# Side-chain choices in a minibinder for Mini-ribonuclease 3

The target was Mini-ribonuclease 3 from Bacillota.

Target sequence: MEVDSKLSNTTALAYIGDAVYELYVREYVMERGGVRVDRINRMAISFVKADAQALAARGLMEDFLTEEELRLLKRARNHTRTSKPRGSTPIDYKLATGLEALVGYLYLSGNKERCDEVIARAIRLIEEGRE

Starting binder sequence: SREEMEVLDKIFALLATMLREMEDGLRRFREGGPGAHEALERALERNAEKFKTYDEYLRELKALQ

A model of the two together, with the target as the first chain:
């Protein structure tokens, strides 16, 4: 299976993107969460839960993404099966999966700088949505 | 405390290592050839294993609190 084949499999991309996104979030919260472990964990969850990722996805789709990035996010969202996810709406789960697939795509295709930009923007959108 | 900062330093070093290992596995996958898929899969597996160590360090930090 070549890189191009993996880049067209949105489920595989979301799996990779989930790992990448969580790693960035954990680094981010360790820098900003102080030293209290319970607080660090609550902060991390607040960025990785589906409704937060969906809020970020909506904001990214508005103006930040290239046409190619937008198409990929939408394809992953539309392809995602839902089986009544806990604590989120079906559309939020699909949007969250779309964001993760975009992250996986950018990382796997070697566009790490853009991947960093997208994740940083997603984090800021989540923080702003809670103000 | 000094002990808390030492554990925090270990956590930051671990996360930096995890980022480098993920990027290295991805780079090897992009290069192609024999072992490319295994390199990516191994990088993802090592990341998951190191998250267990990350959780251990968080437990150490909590014990100091």
């Amino acid at each position: 299976m070549e890189v191009d084949s993996k880049l067209s499999n949105t489920t595989a991309l979301a799996y990779i993107g989930d790992a990448v996104y969580e790693l960035y979030v954990r680094e981010y919260v360790m820098e900003r969460g102080g030293v209290r472990v319970d607080r660090i964990n609550r902060m991390a969850i607040s960025f990785v839960k589906a409704d937060a990722q969906a809020l970020a996805a909506r904001g990214l789709m508005e103006d930040f993404l290239t046409e190619e990035e937008l198409r990929l996010l939408k394809r992953a969202r539309n392809h995602t099966r839902t089986s009544k996810p806990r604590g989120s709406t079906p559309i939020d789960y699909k949007l969250a999966t779309g964001l993760e697939a975009l992250v996986g795509y950018l990382y796997l295709s070697g566009n790490k700088e853009r991947c960093d930009e997208v994740i940083a923007r997603a984090i800021r959108l989540i923080e702003e949505g809670r103000e | 405390s000094r002990e808390e900062m030492e554990v925090l330093d270990k956590i930051f070093a671990l996360l930096a290592t995890m980022l480098r290992e993920m990027e290295d596995g991805l780079r090897r996958f992009r290069e192609g050839g024999p072992g490319a898929h295994e390199a990516l899969e191994r990088a993802l597996e090592r990341n998951a294993e190191k998250f267990k160590t990350y959780d251990e360090y968080l437990r150490e930090l909590k014990a100091l609190q």

All structures and effects on binding described here were a prediction model's estimates, presumably reasonable but not measured.

## Around target Leu23 and residues 107–110

The first candidate carried N47I, in the binder's second helix, and was predicted to impair binding relative to the starting design. Asn47 had only grazed target Ala19 and Leu23, and isoleucine found no lasting partner there. Binder Tyr54 also lost its hydrogen bond to target Arg26, and binder Glu23 its packing against target Lys112. Placing a hydrophobic group near hydrophobic residues did not ensure that they met.

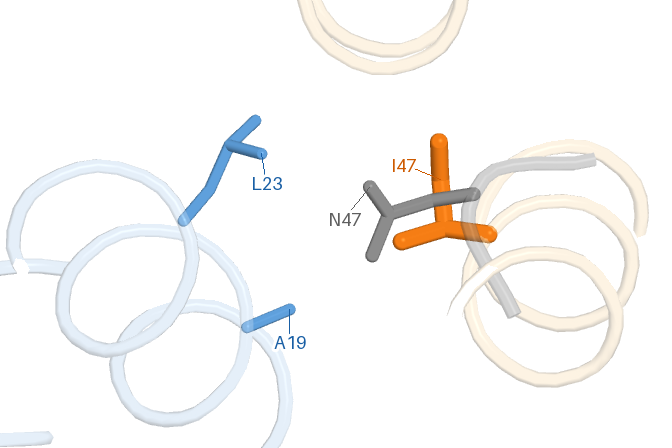
N47I beside target Ala19 and Leu23, with the old side chain in gray, the new one in orange and target residues in blue. Here and below, any dashes link polar atoms that lie close in one sampled model; the description keeps to bonds found in a majority of the models.

With M18F, in the first helix, the modelled interaction got far weaker. Met18 had rested on target Leu23, whereas the mutant could not be reliably placed on the target. A flexible methionine can bend around a neighbour, and a rigid ring may have been unable to fit the same space.

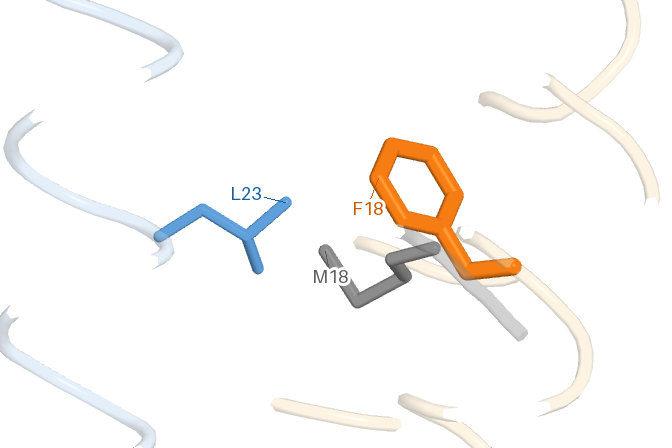
M18F laid onto the starting design's pose, next to target Leu23.

L26Y, further along that helix, was predicted to destabilize the complex severely. Leu26 had packed against target Tyr107 and Leu108, and with tyrosine no convincing bound arrangement emerged. The longer, bulkier side chain probably needed more room than this site offered.

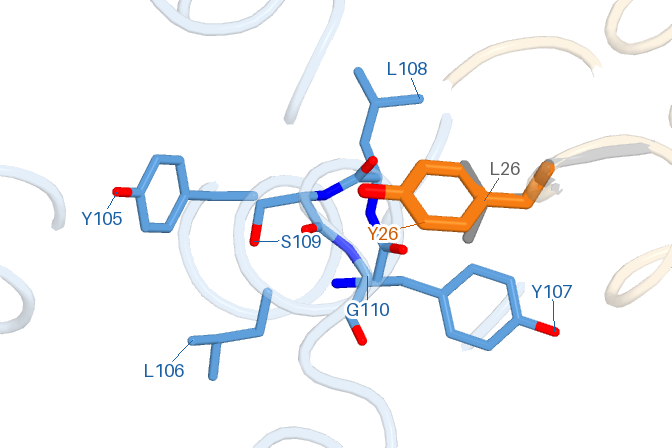
L26Y superimposed on the starting pose, with target residues Tyr105 through Gly110.

One turn later, R30Q was expected to reduce affinity sharply. Arg30 had lain along target Leu108, Ser109 and Gly110, where a helix gives way to a loop. Glutamine is shorter and uncharged, and either difference might have mattered, but the mutant's position was too uncertain to tell.

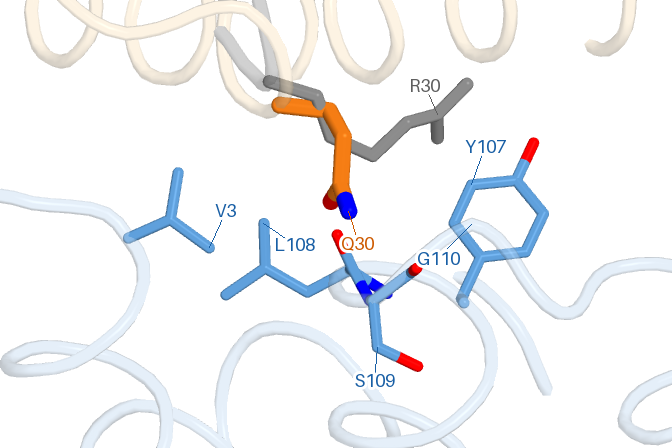
R30Q overlaid on the starting pose, near target Val3 and Tyr107 through Gly110.

F51Y added a hydroxyl to a ring in the second helix and made the modelled interaction much weaker. Phe51 had touched target Glu22, Leu23 and Arg26, of which tyrosine kept only Glu22. Binder Glu23 gained packing against target Tyr107, but binder Leu15, Met22 and Phe29 lost contact with target Met30, Tyr107 and Lys6, respectively. Accommodating the hydroxyl may have shifted the binder along much of the interface.

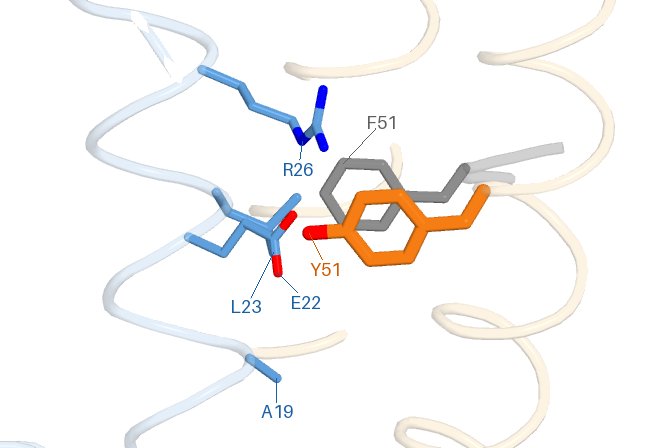
F51Y among target Ala19, Glu22, Leu23 and Arg26.

Back in the first helix, R30F was predicted to impair binding greatly. No dependable model of the complex showed what replaced arginine's contacts with target residues 108–110. In the starting sequence, neither a neutral amide nor a nonpolar ring could stand in for Arg30.

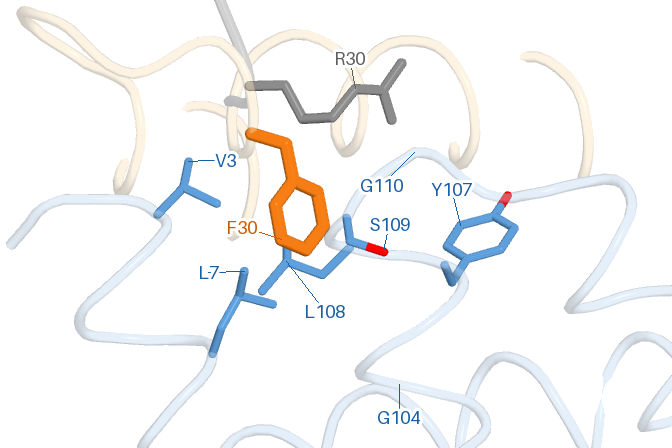
R30F placed on the starting pose, with target residues including Leu108, Ser109 and Gly110.

## Around target Met30 and Val37

A large loss of affinity was expected for L15Y, in the first helix. Leu15 had fitted against target Arg26 and Met30, while the tyrosine candidate had no trustworthy bound position. Leucine suits methionine and the hydrocarbon part of arginine, and a large ring with a polar tip plausibly crowded them.

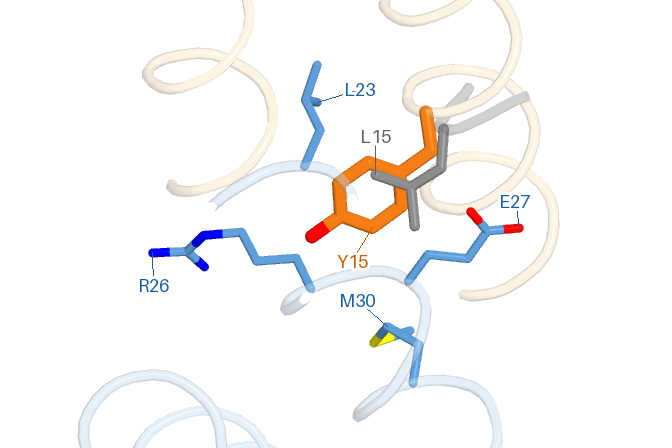
L15Y with target Leu23, Arg26, Glu27 and Met30.

K62M, near the end of the second helix, was predicted to destabilize the complex greatly. Lys62 had both packed against target Val37 and formed a salt bridge with target Asp38. Methionine mimics lysine's nonpolar stem but lacks its charge, so the missing ion pair was a likely cause, although the mutant's placement remained uncertain.

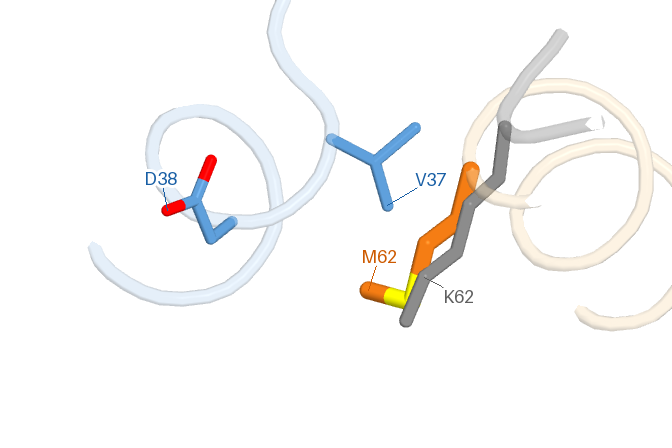
K62M beside target Val37 and Asp38.

The modelled interaction became far weaker with F12N, in the first helix. Phe12 had covered target Met30 and Glu31, and the mutant lacked a well-defined binding mode. A small, polar asparagine presumably could not replace the ring's broad nonpolar surface, and it is also a poorer helix former.

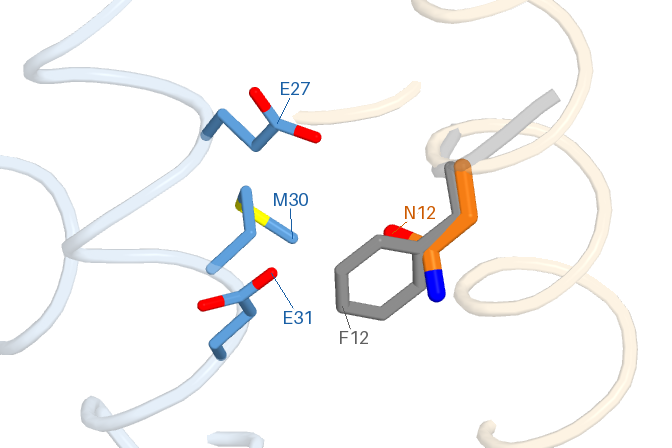
F12N laid onto the starting pose, facing target Glu27, Met30 and Glu31.

## The target's N-terminus and the helix bearing Leu23 and Met30

H37V, in the second helix, left predicted binding about the same. Valine touched target Met1 just as histidine had. Hydrogen bonds appeared elsewhere, from the backbone of binder Met22 to target Tyr107 and from binder Arg30 to the backbone of target Leu108 and Ser109. They brought no clear advantage, and the starting sequence remained the best design so far.

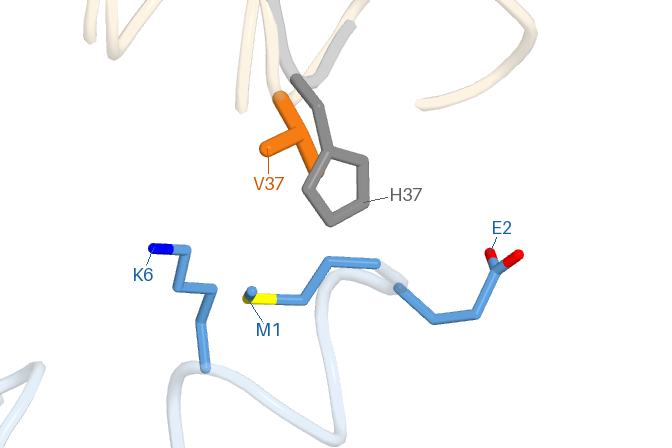
H37V near target Met1, Glu2 and Lys6.

In the first helix, I11Y was expected to reduce affinity by a wide margin. Ile11 had leaned on target Met30, and with tyrosine the binder's location became uncertain. As at binder position 15, an aromatic ring may have been too bulky for a space filled by an aliphatic side chain.

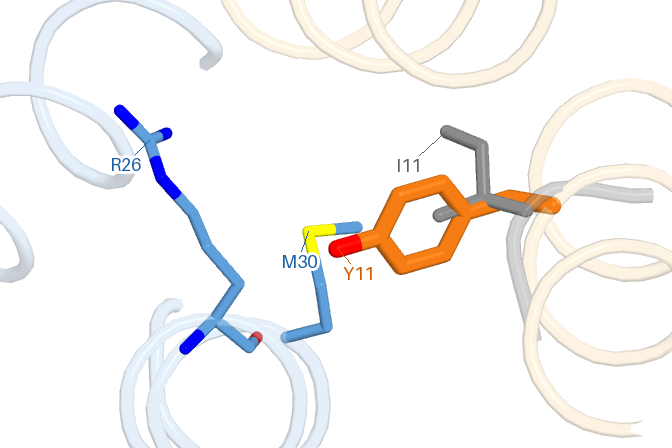
I11Y superimposed on the starting pose, beside target Arg26 and Met30.

L19K, in the middle of the first helix, was predicted to improve binding greatly. Leu19 had packed against target Leu23 and Tyr24. Lysine gave up Tyr24 but kept Leu23, and it reached target Glu27, packing against it and forming a salt bridge. Elsewhere, binder Arg30 gained hydrogen bonds to the backbone of target Leu108 and Ser109, and binder Leu40 met target Leu108.

Lysine probably suited this site because its stem could cover a hydrophobic residue while its tip paired with an acid, apparently outweighing the nearby positive charge of target Lys112. The Arg30 bonds were a less likely explanation, having also appeared with H37V. L19K was carried forward in the new best design so far.

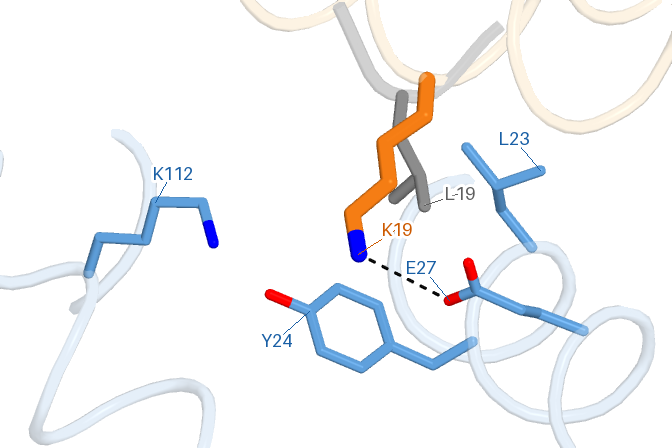
L19K with target Leu23, Tyr24, Glu27 and Lys112.

## The flanks at target Val37 and Leu108

Added to the Lys19 design, L61A weakened the modelled interaction and was not kept. Leu61, late in the second helix, had sat against target Val37, which alanine could scarcely reach. The loss of hydrophobic packing was the simplest explanation.

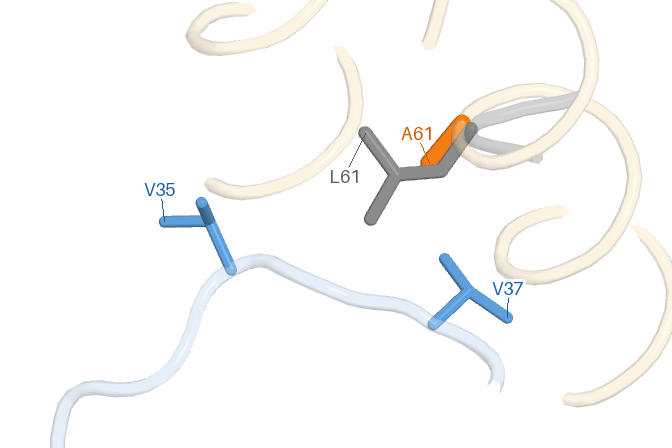
L61A next to target Val35 and Val37.

Expected affinity hardly changed with F29Y, in the first helix. Both rings contacted target Val3, Lys6 and Leu108, suggesting that there was room for a hydroxyl here, unlike at binder position 51, but nothing to gain from it. Phe29 stayed.

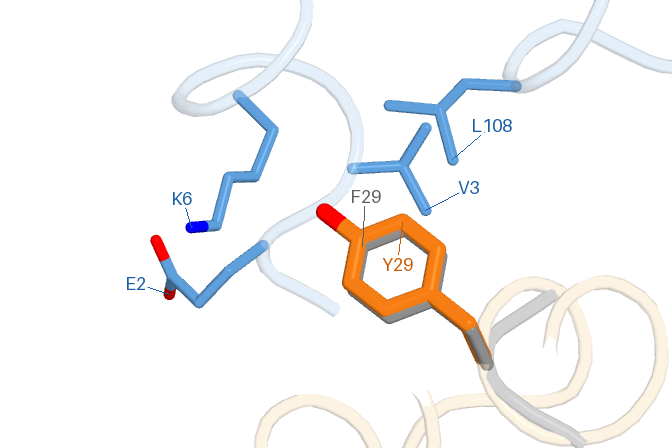
F29Y among target Glu2, Val3, Lys6 and Leu108.

L26A, in the same helix, was predicted to stabilize the complex. Leucine had touched target Tyr107 and Leu108, while alanine touched only Tyr107. Binder Arg30 rearranged, packing against target Leu108 and exchanging its hydrogen bonds to the backbone of Leu108 and Ser109 for one to the backbone of Tyr107. Binder Phe29 lost contact with target Lys6.

Together with L26Y, this suggested a cramped site, where a small side chain with a strong helical preference let its neighbours settle more comfortably. Ala26 joined Lys19 in the best design so far.

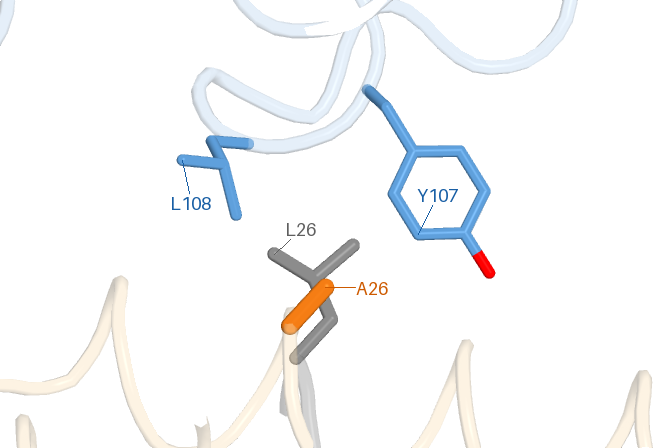
L26A facing target Tyr107 and Leu108.

On that double mutant, L61S was predicted to impair binding severely. Serine, like alanine, barely reached target Val37. Binder Gln65 also lost its packing against target Arg36, although binder Phe29 regained target Lys6. Both mutations at position 61 pointed to a need for nonpolar bulk, and serine's polarity or lower helix propensity may have added to the cost.

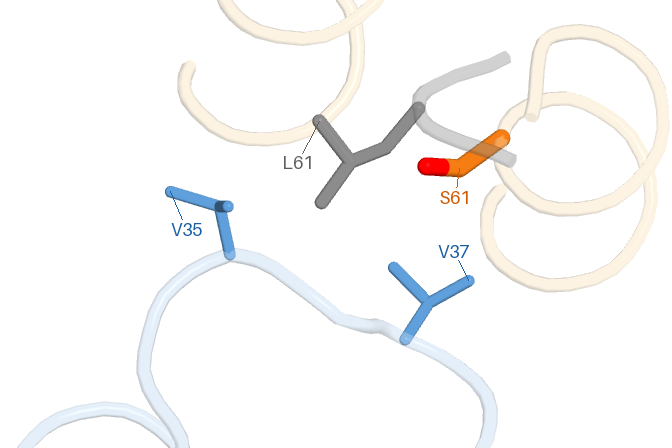
L61S beside target Val35 and Val37.

R30Y left the modelled interaction about as strong as in the best design so far and was not adopted. Tyrosine retained contact with target Ser109 and Gly110, but lost arginine's packing on Leu108 and its hydrogen bond to the Tyr107 backbone. Binder Leu44 also parted from target Tyr15.

Arginine was therefore not indispensable, and the contacts did not explain the contrast with R30Q and R30F. Lys19 and Ala26 may have made the binder more tolerant, or tyrosine may simply have fitted better.

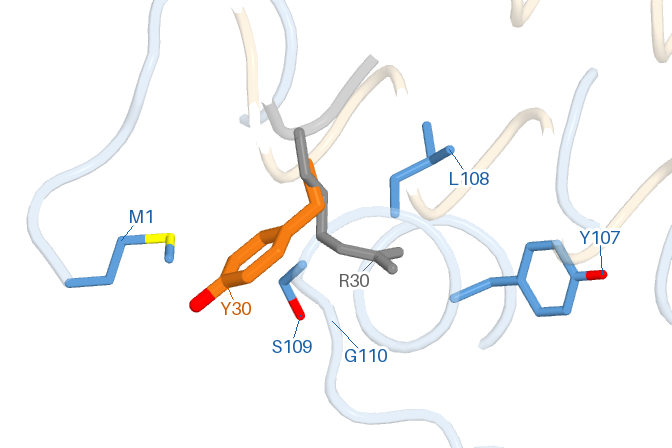
R30Y with target Met1 and Tyr107 through Gly110.

## Beside target Arg26

Y54F removed a hydroxyl from the second helix and had little effect on expected affinity. Phenylalanine preserved the packing against target Arg26 and Met30 without tyrosine's hydrogen bond to Arg26, while binder Phe29 again touched target Lys6. The ring seemed to matter more than the hydrogen bond. Tyr54 was retained.

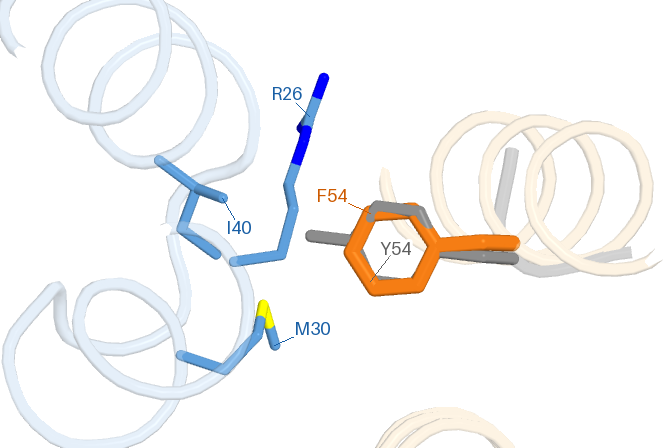
Y54F near target Arg26, Met30 and Ile40.

## The interface as a whole

The best design overall combined L19K and L26A. Its interface was modelled with confidence, and it was predicted to bind far better than the starting design.

Final binder sequence: SREEMEVLDKIFALLATMKREMEDGARRFREGGPGAHEALERALERNAEKFKTYDEYLRELKALQ

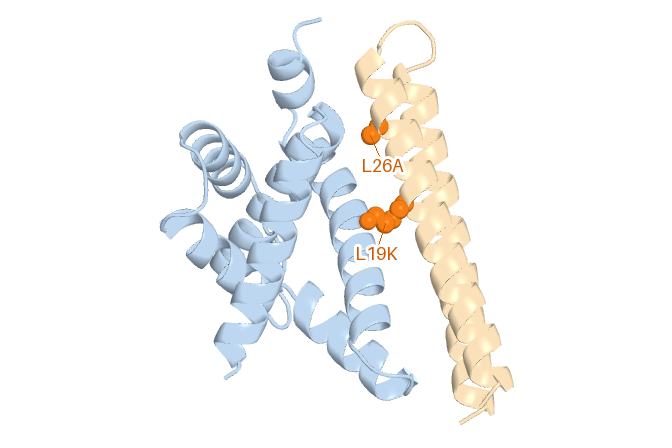
The whole final complex, with the target in pale blue, the binder in pale orange and the changed side chains, Lys19 and Ala26, as orange spheres.

The predictions favored a closely fitted nonpolar core over target Leu23, Arg26 and Met30. On the binder, this meant aliphatic side chains at 11 and 15, a flexible methionine at 18, phenylalanines at 12 and 51, and an aromatic ring at 54. Near target Val37, they favored a full-sized hydrophobic residue such as leucine at binder position 61.

Lysine was preferred at binder positions 19 and 62, where it could lie on a hydrophobic neighbour and pair with target Glu27 or Asp38, respectively. Against target residues 107–110, the predictions favored a small residue at binder position 26 and arginine at 30, with tyrosine comparable there once Lys19 and Ala26 were present. Binder positions 29 and 37 tolerated the alternatives tried.

The changes to avoid, by these predictions, were tyrosine at binder positions 11, 15, 26 or 51, phenylalanine at 18, isoleucine at 47, small side chains at 12 or 61, loss of the charge at 62 and, at least in the starting sequence, glutamine or phenylalanine at 30.